Student: How does a binder grip a site where exposed leucines lie among lysines and arginines, so that greasy surface and positive charge must be accommodated side by side? That is the problem posed by PtsN, a phosphotransferase IIA-like nitrogen-regulatory protein from Deferribacterales.

The target sequence is: MELTQLVSEKFIISELRGETKEDVLKEMMNLLAQKGIDAEASLSAIMEREALGSTGVGEQVAIPHAKVSDIEDVAVAVAVKREGIEFSAADGIPVKLLFMLVSPDKQMNRHLKTLARISKLVKLTDFKERILAESLSASDIYAILQQEESRLE

The starting minibinder, 92 residues long, is: SEFRKKLEKYLDKNPDGYELPPIIKLKNPKIAEKFEDYLDEHLDIISKHEDDEDDDELNKALKKLEKKNKKLRKQVKKDIVEYKVKQYEKSQ

Computed backbone of the complex, before any changes:
């Protein structure tokens, strides 16, 4: 499953307006609600996961995620906060690139496969570096996602 | 504590722990290296089965890897729980 099939331009926030961890999670969830998911329940599940420990994985990246019962397939949003957000990330560095993942709780392997794909994109390509190097539109970010993900083949 | 119980339940349901390895590096660098190797192999298995129509072979391979690394996974869970509980208690 390719991220470019899950993330269209309209699920990319090129510059988050939120100033806190909670604000940006809500902002990203409001975007995902356009896919017809229960935004309130899904945000609550995201926040419950975050309470156990930050999904800030280091090197300015966070992958907020949760499983919910009333979704047919995974939903992904990509967002950028160039000023950085305090996320209590593992390396103590503010987060600038976020992937929000909401997954069906009955399809564990779809969840794992999507997390694996995001991790590969961040670790094995120049996606993060290109997205953070300059101010970009959502359309530009999507084009870079397509280019960089094609390199994982 | 209630936080400890919730964390242990979460880790039991989500044994891969993809997002938690940096905490282990702070406490046990040698264990962290072994766990990173384990997670790399775990990710490779998921990637190898990415296009399968069903998950029978994926699940079989993951369970085999998890059994092979049972002691490592148990130690990592213990280390994560100890660290997170301490951080939670300091924030109270």
């Amino acid at each position: 499953m390719e991220l470019t099939q899950l993330v269209s331009e309209k699920f990319i926030i090129s510059e988050l307006r939120g100033e806190t961890k909670e604000d940006v999670l809500k902002e990203m969830m409001n975007l995902l609600a356009q896919k017809g998911i229960d935004a309130e329940a899904s945000l609550s599940a995201i926040m419950e996961r975050e309470a156990l420990g930050s999904t800030g994985v280091g090197e300015q990246v966070a992958i907020p995620h949760a499983k919910v019962s009333d979704i047919e397939d995974v939903a992904v949003a990509v967002a950028v906060k160039r000023e950085g957000i305090e996320f209590s990330a593992a390396d103590g560095i503010p987060v600038k690139l976020l992937f929000m993942l909401v997954s069906p709780d009955k399809q564990m392997n779809r969840h794992l496969k999507t997390l694996a794909r995001i991790s590969k994109l961040v670790k094995l390509t120049d996606f993060k570096e290109r997205i953070l190097a300059e101010s970009l539109s959502a359309s530009d970010i999507y084009a870079i996602l397509q280019q960089e993900e094609s390199r994982l083949e | 504590s209630e936080f400890r119980k919730k964390l242990e339940k979460y880790l039991d349901k989500n044994p891969d722990g993809y997002e938690l390895p940096p905490i282990i590096k702070l406490k046990n660098p040698k264990i962290a290296e072994k766990f990173e190797d384990y997670l790399d192999e775990h990710l490779d298995i998921i990637s190898k089965h990415e296009d399968d129509e069903d998950d029978d072979e994926l699940n079989k391979a993951l369970k085999k890897l998890e059994k092979k690394n049972k002691k490592l996974r148990k130690q990592v869970k213990k280390d994560i729980v100890e660290y997170k509980v301490k951080q939670y208690e300091k924030s109270q």

Tutor: Every structure and binding effect we discuss is computed, and none is an experimental result. Each trial makes substitutions in the best binder so far, which we call the parent.

Student: The first trial is Phe3→Met/Asp16→Tyr. In helix 1, Phe3 rests on target Leu52, while loop residue Asp16 grazes target Leu112. What happens?

Tutor: Predicted binding is essentially unchanged, so the parent stays. Tyr16 lies against target Met108 and Leu112, but Met3 finds no lasting partner, and binder Glu50 and Lys84 lose their contacts. Gains and losses may cancel.

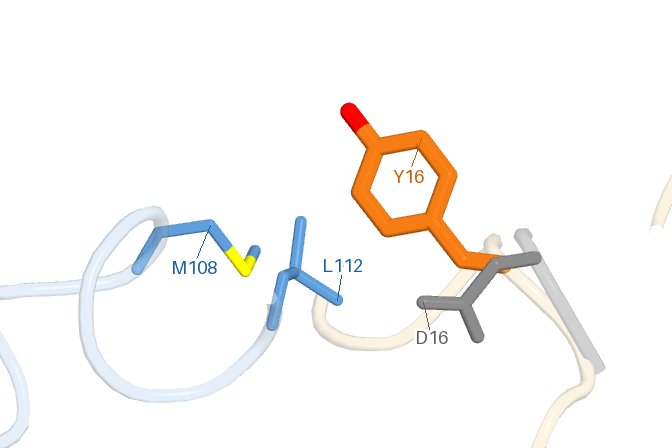
Asp16→Tyr is shown near target Met108 and Leu112, with the old side chain gray, the new one orange and target residues blue. These views use one predicted model apiece and draw its polar contacts as dashes; the discussion ignores those that don't recur across predictions.

Student: What about Glu19→Ser/Asp55→Leu, both in loops? Glu19 forms a salt bridge with target Arg49 and touches Val57. Asp55 hydrogen-bonds to target Asn109 and pairs with Lys113.

Tutor: This is predicted to impair binding. No reliable bound arrangement emerges, so the new contacts are unknown. Removing two carboxylates that face positive charges is a plausible cause.

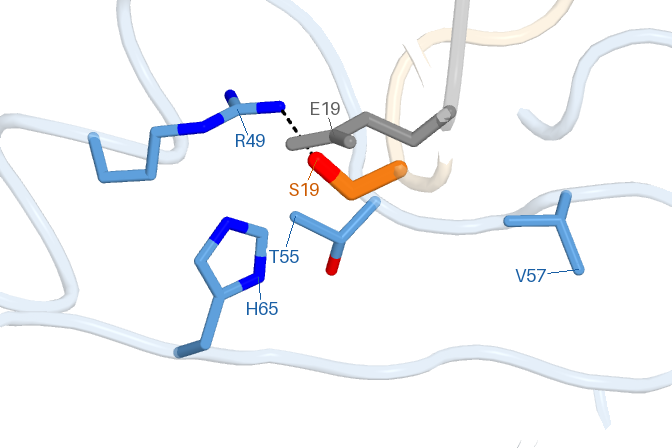
Glu19→Ser is shown with target Arg49, Val57 and His65.

Student: In Asn14→Asp/Ile46→Tyr, the helix 1 asparagine hydrogen-bonds to target Lys67, and the helix 2 isoleucine sits against target Leu112, Lys113 and Ala116. Does replacing them matter?

Tutor: Modelled binding stays about level, and the parent is kept. Asp14 only brushes target Lys67 despite its opposite charge. Tyr46 retains target Leu112 and Lys113 but loses Ala116, so the larger ring seems to add little.

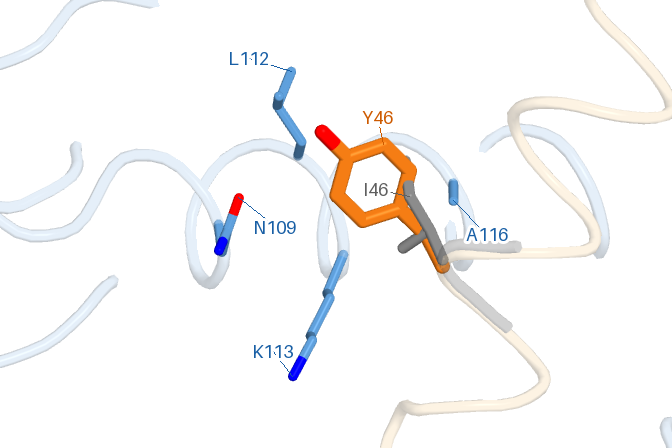
Ile46→Tyr is shown with target Leu112, Lys113 and Ala116.

Student: And Glu50→Phe/Asp55→Tyr? Loop residue Glu50 hydrogen-bonds to the backbone of target Met1, and Asp55 holds target Asn109 and Lys113.

Tutor: The pair is predicted to impair binding, and the binder cannot be placed with confidence. Aromatic rings probably make poor replacements for acids beside this positively charged target helix.

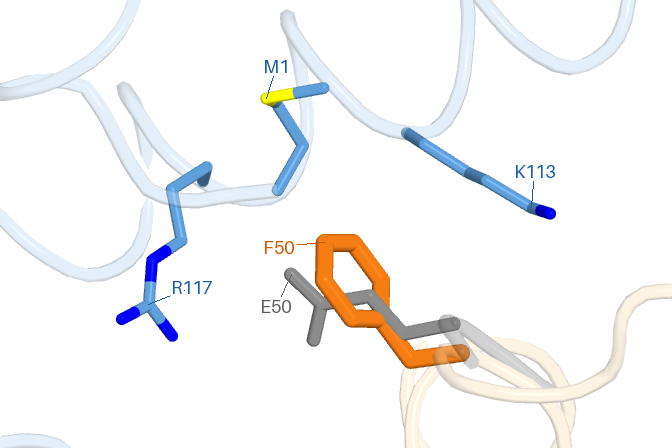
Glu50→Phe is overlaid on the parent's pose near target Met1, Lys113 and Arg117.

Student: How does Lys6→Phe/Asp55→Leu fare? Lys6, in helix 1, skims target Leu52, and Asp55 again starts out bonded to target Asn109 and Lys113.

Tutor: Impaired binding is the prediction, with no trustworthy pose. Every trial replacing Asp55 so far fares badly, suggesting that its polar contacts matter, though each includes a second substitution.

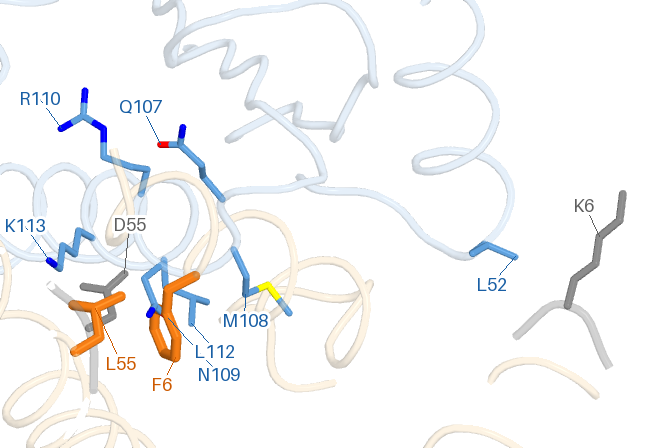
Lys6→Phe/Asp55→Leu is overlaid on the parent's pose near target Leu52, Asn109 and Lys113.

Student: Take Phe3→Pro/Asn59→Lys. Phe3 covers target Leu52, and Asn59, in helix 3, hydrogen-bonds to target Asn109.

Tutor: These substitutions are predicted to impair binding. The docking is uncertain, but proline could disturb helix 1 while removing the ring, and lysine would bring positive charge toward an already basic surface.

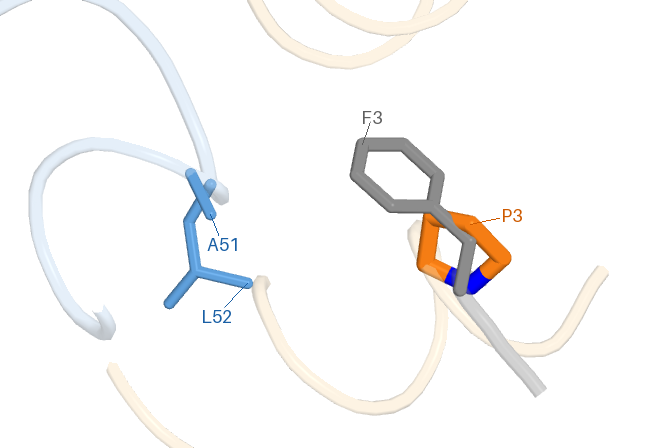
Phe3→Pro is shown with target Ala51 and Leu52.

Student: What follows from Lys6→Arg/Lys84→Glu? Lys6 skims target Leu52, while Lys84, in helix 3, leans on target Gly53.

Tutor: This is predicted to improve binding greatly, and it becomes the parent. Arg6 settles onto target Leu52, while Glu84 only grazes target Leu52, Gly53 and Ser54. Elsewhere, binder Ile24 and Lys25 reach target Ala90, and Ile24 also meets target Asp91. Arginine's broad end may cover the leucine better, and the charge reversal may help the binder seat itself, but their shares cannot be separated.

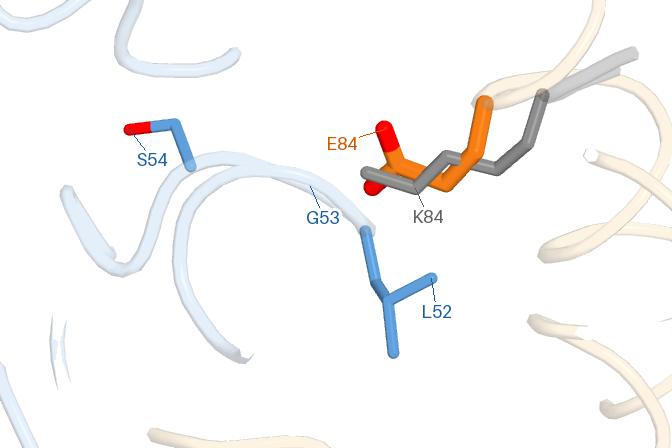
Lys84→Glu is shown with target Leu52, Gly53 and Ser54.

Student: On that parent, consider Leu7→Trp/Asn14→Glu. In helix 1, Leu7 has only glancing contact with target Leu52, and Asn14 hydrogen-bonds to target Lys67.

Tutor: Together they are predicted to impair binding. Yet Trp7 lies on target Leu52 and bonds to its backbone, Glu14 forms a salt bridge with target Lys67, and binder Pro15 reaches target Leu112. Binder Lys25 does lose target Ala90, but the contacts do not readily explain the result.

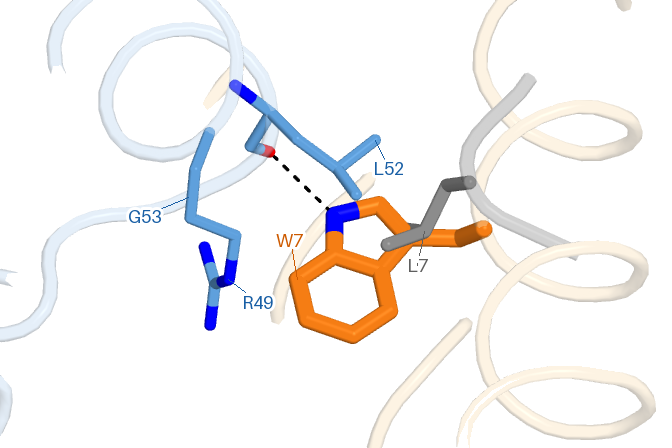
Leu7→Trp is shown with target Arg49, Leu52 and Gly53.

Student: What about Phe3→Val/Tyr10→Phe? Both original helix 1 rings touch target Leu52, and Tyr10 also lies against target Arg49 and hydrogen-bonds to it.

Tutor: Binding is predicted to be severely impaired. Val3 makes no persistent contact, and Phe10 keeps both neighbours but lacks the hydroxyl for the hydrogen bond. Either loss could be responsible.

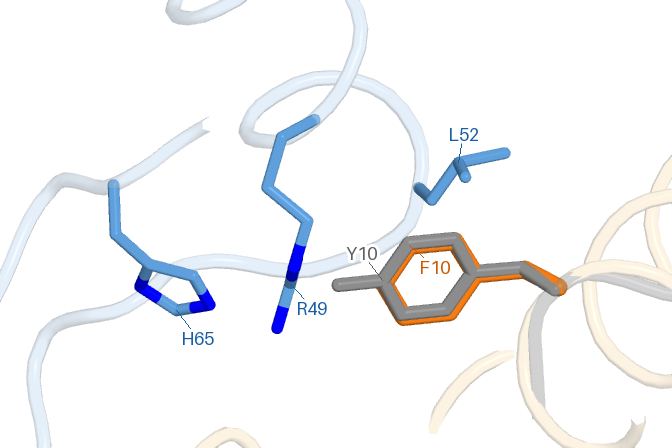
Tyr10→Phe is shown with target Arg49, Leu52 and His65.

Student: Then comes Asn14→Leu/Glu84→Asp. Asn14 bonds to target Lys67, and Glu84 lightly touches target Leu52, Gly53 and Ser54.

Tutor: That is predicted to impair binding greatly. Leu14 has no stable partner, and the shorter Asp84 brushes only target Leu52 and Gly53. Leucine's side chain cannot accept a hydrogen bond, which offers one explanation, though shortening the acid may also count.

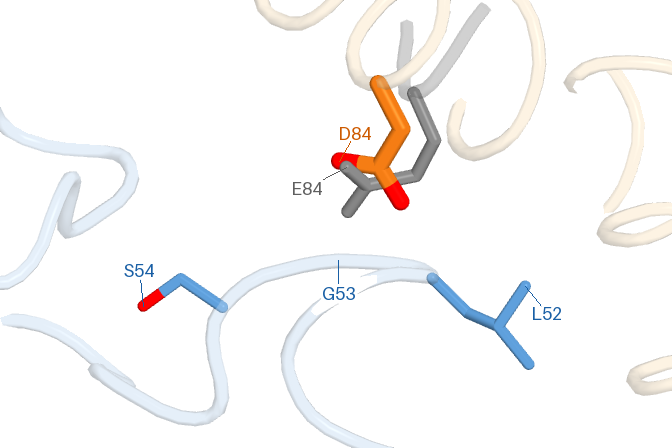
Glu84→Asp is shown with target Leu52, Gly53 and Ser54.

Student: And Lys25→His/Glu50→His? Loop residue Lys25 touches target Ala90. In this parent, Glu50 forms a salt bridge with target Arg117 besides bonding to the backbone of target Met1.

Tutor: The histidines are predicted to impair binding. His25 keeps target Ala90, and His50 bonds to and rests on target Met1, but the salt bridge disappears. A mostly neutral histidine probably cannot stand in for the charge.

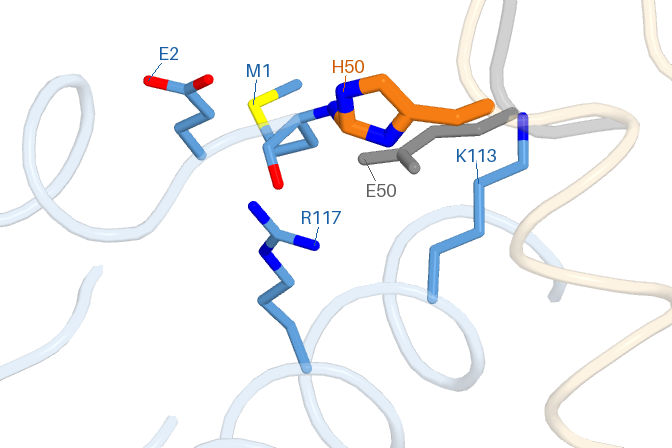
Glu50→His is shown with target Met1, Lys113 and Arg117.

Student: How about Arg6→His/Glu84→Pro? Arg6 lies on target Leu52, and Glu84 skims the target from Leu52 to Ser54.

Tutor: The prediction is sharply impaired binding, without a dependable pose. Proline may distort helix 3, since it cannot donate a backbone hydrogen bond, and histidine lacks arginine's reach.

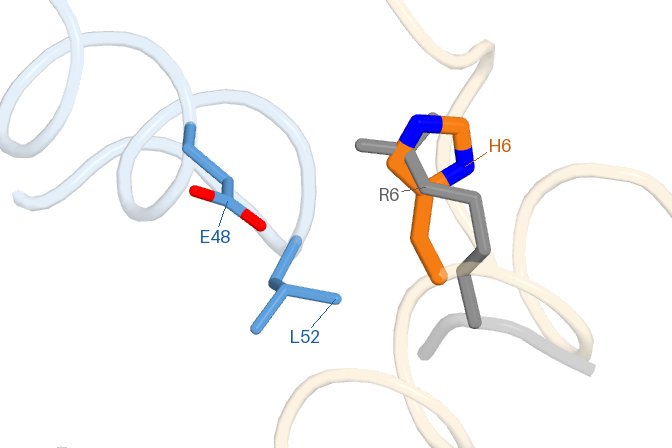
Arg6→His is shown with target Glu48 and Leu52.

Student: Consider Phe3→Ala/Glu19→Gln. Phe3 rests on target Leu52, while Glu19 now touches and hydrogen-bonds to target His65.

Tutor: This trial is predicted to impair binding severely. Ala3 and binder Arg6 both lose hold of target Leu52, and Gln19 leaves target His65 to graze Leu112 and Leu115. Binder Glu84 gains contact with target Gly53, apparently too little to offset those losses.

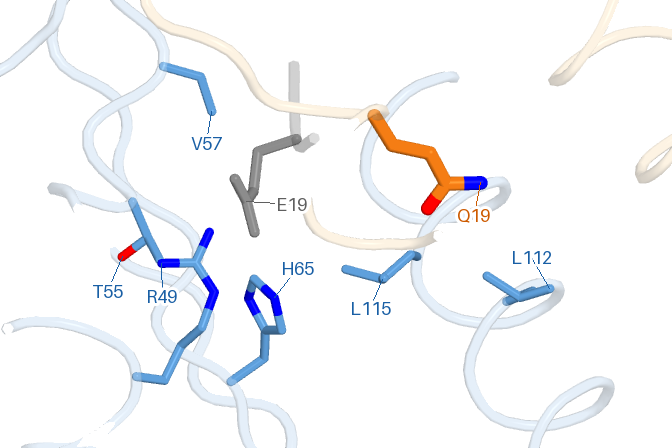
Glu19→Gln is shown with target His65, Leu112 and Leu115.

Student: What does Tyr10→Gln/Gly17→Trp do? Tyr10 engages target Arg49 and Leu52, whereas loop residue Gly17 has no regular partner.

Tutor: It is predicted to impair binding. Gln10 keeps target Leu52 but loses Arg49, and Trp17 finds nothing to hold. Both replacements of Tyr10 give up the hydrogen bond, hinting that the ring and hydroxyl work together.

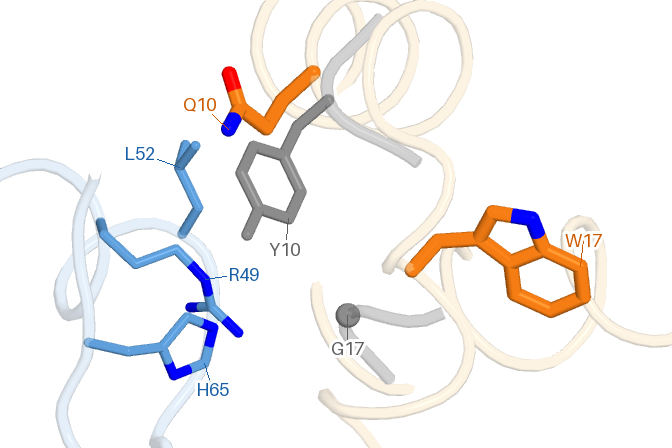
Tyr10→Gln/Gly17→Trp is shown with target Arg49, Leu52 and His65.

Student: Next is Ile24→Ala/Glu50→Arg. Loop residue Ile24 sits against target Ala90 and Asp91, and Glu50 bonds to target Met1 and Arg117.

Tutor: Predicted binding is greatly impaired, and no convincing complex forms in the model. Alanine likely gives up the loop's packing, while arginine would face a like charge in target Arg117.

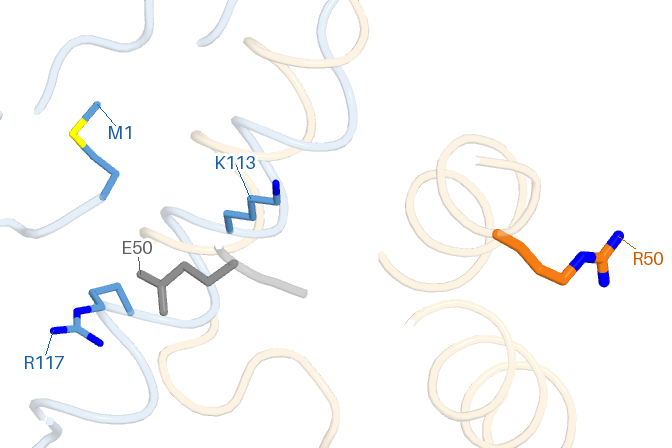
Glu50→Arg is overlaid on the parent's pose near target Met1, Lys113 and Arg117.

Student: And Pro15→Tyr/Asn59→Asp? Loop residue Pro15 has no lasting target contact, and Asn59 hydrogen-bonds to target Asn109.

Tutor: The pair is predicted to improve binding and is carried forward in a new parent. Tyr15 has no lasting contact either, and Asp59 keeps the hydrogen bond. Binder Tyr18, however, now lies against target His65 and Lys67 and bonds to that lysine's backbone. Replacing proline may let the loop rearrange, and aspartate may suit the basic target helix, but neither effect is isolated.

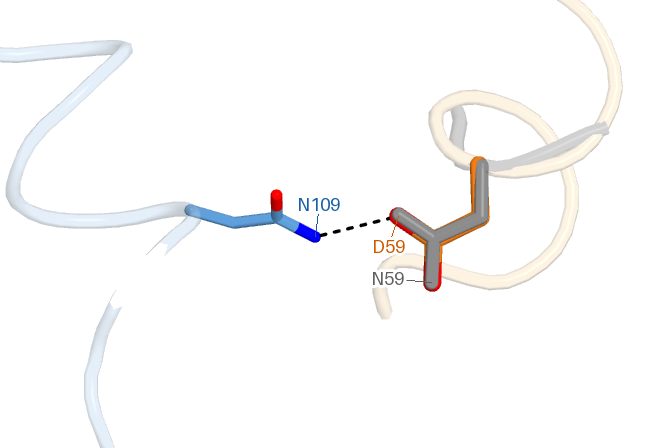
Asn59→Asp is shown with target Asn109.

Student: What about Tyr18→Leu/Ser47→Asp? Besides those contacts, Tyr18 touches target Met108 and His111, and its backbone bonds to that histidine. Ser47, in helix 2, hydrogen-bonds to target Lys120.

Tutor: These substitutions are predicted to impair binding greatly. Leu18 touches only target Leu112. Asp47 gains a salt bridge with target Lys120, but binder Ile46 loses target Ala116, and binder Glu50 loses its bridge to target Arg117. The new charge pair probably cannot repay these losses, particularly the tyrosine's network.

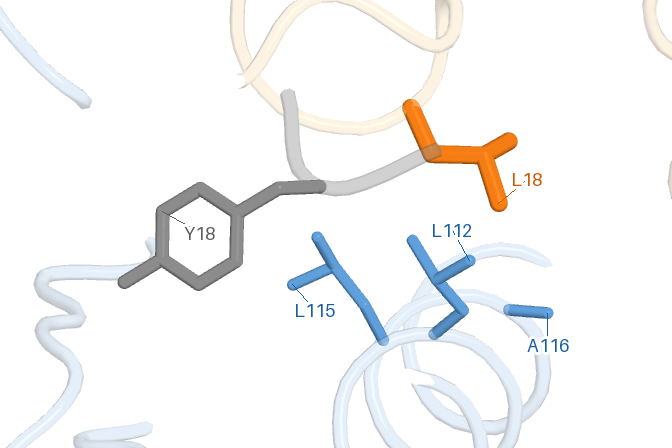
Tyr18→Leu is shown near target Leu112, Leu115 and Ala116, with the parent overlaid on the new pose.

Student: How does Pro22→Tyr/Glu50→Lys fare? Loop residue Pro22 grazes target Val57, and Glu50 lies against target Arg117 in a salt bridge.

Tutor: It is predicted to impair binding. The binder shifts, with Lys50 pairing with target Glu153 and Tyr22 making no sustained contact. Binder Tyr18 leaves target His65 and Lys67 for Leu112, Leu115 and Ala116. The charge reversal may draw the binder into a less favorable position.

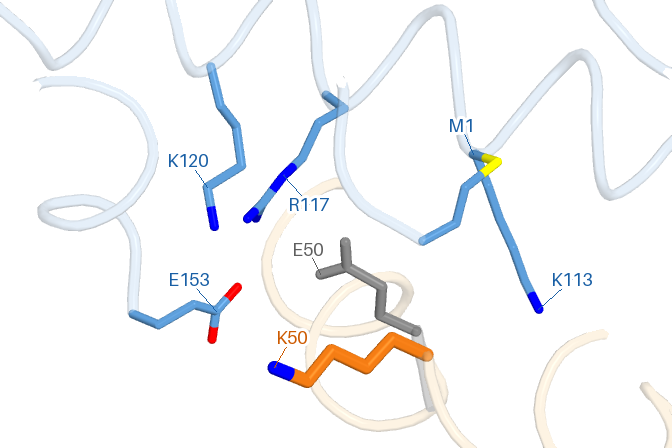
Glu50→Lys is shown with target Arg117, Lys120 and Glu153.

Student: Which design comes out best overall?

Tutor: The one carrying Lys6→Arg/Pro15→Tyr/Asn59→Asp/Lys84→Glu. Together these are predicted to improve binding greatly over the start, and the interface is modelled with confidence.

Its sequence is: SEFRKRLEKYLDKNYDGYELPPIIKLKNPKIAEKFEDYLDEHLDIISKHEDDEDDDELDKALKKLEKKNKKLRKQVKKDIVEYEVKQYEKSQ

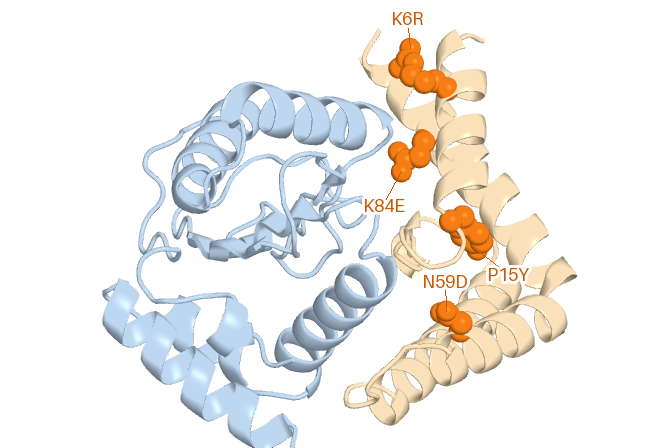
The whole final complex is shown with the target pale blue, the binder pale orange and the side chains that differ from the start as orange spheres.

Student: So what does this target want from a binder?

Tutor: Since the substitutions come in pairs, individual preferences are inferences. The predictions favor covering target Leu52 with sizeable side chains, here binder Phe3, Arg6, Leu7 and Tyr10, with the tyrosine's hydroxyl bonding to target Arg49. They favor a neutral amide at binder position 14 for target Lys67, a tyrosine at 18 nestled among target His65, Lys67, Met108 and His111, and hydrophobic bulk at 24 against target Ala90 and Asp91.

They also favor well-placed acids: binder Glu19 for target Arg49 and His65, binder Glu50 for target Arg117, binder Asp55 for target Lys113 and Asn109, and binder Asp59 for that same asparagine. Binder Leu43, Ile46 and Leu58 supply packing along the target helix from Asn109 to Lys120. Binder Tyr15 and Glu84 belong to the favored design despite having little direct contact.

The predictions argue against shrinking the contacting aromatics, putting proline into helices, or making the acids at binder positions 19, 50 and 55 neutral or positive. They favor preserving this network over adding a large ring or a new salt bridge at its expense.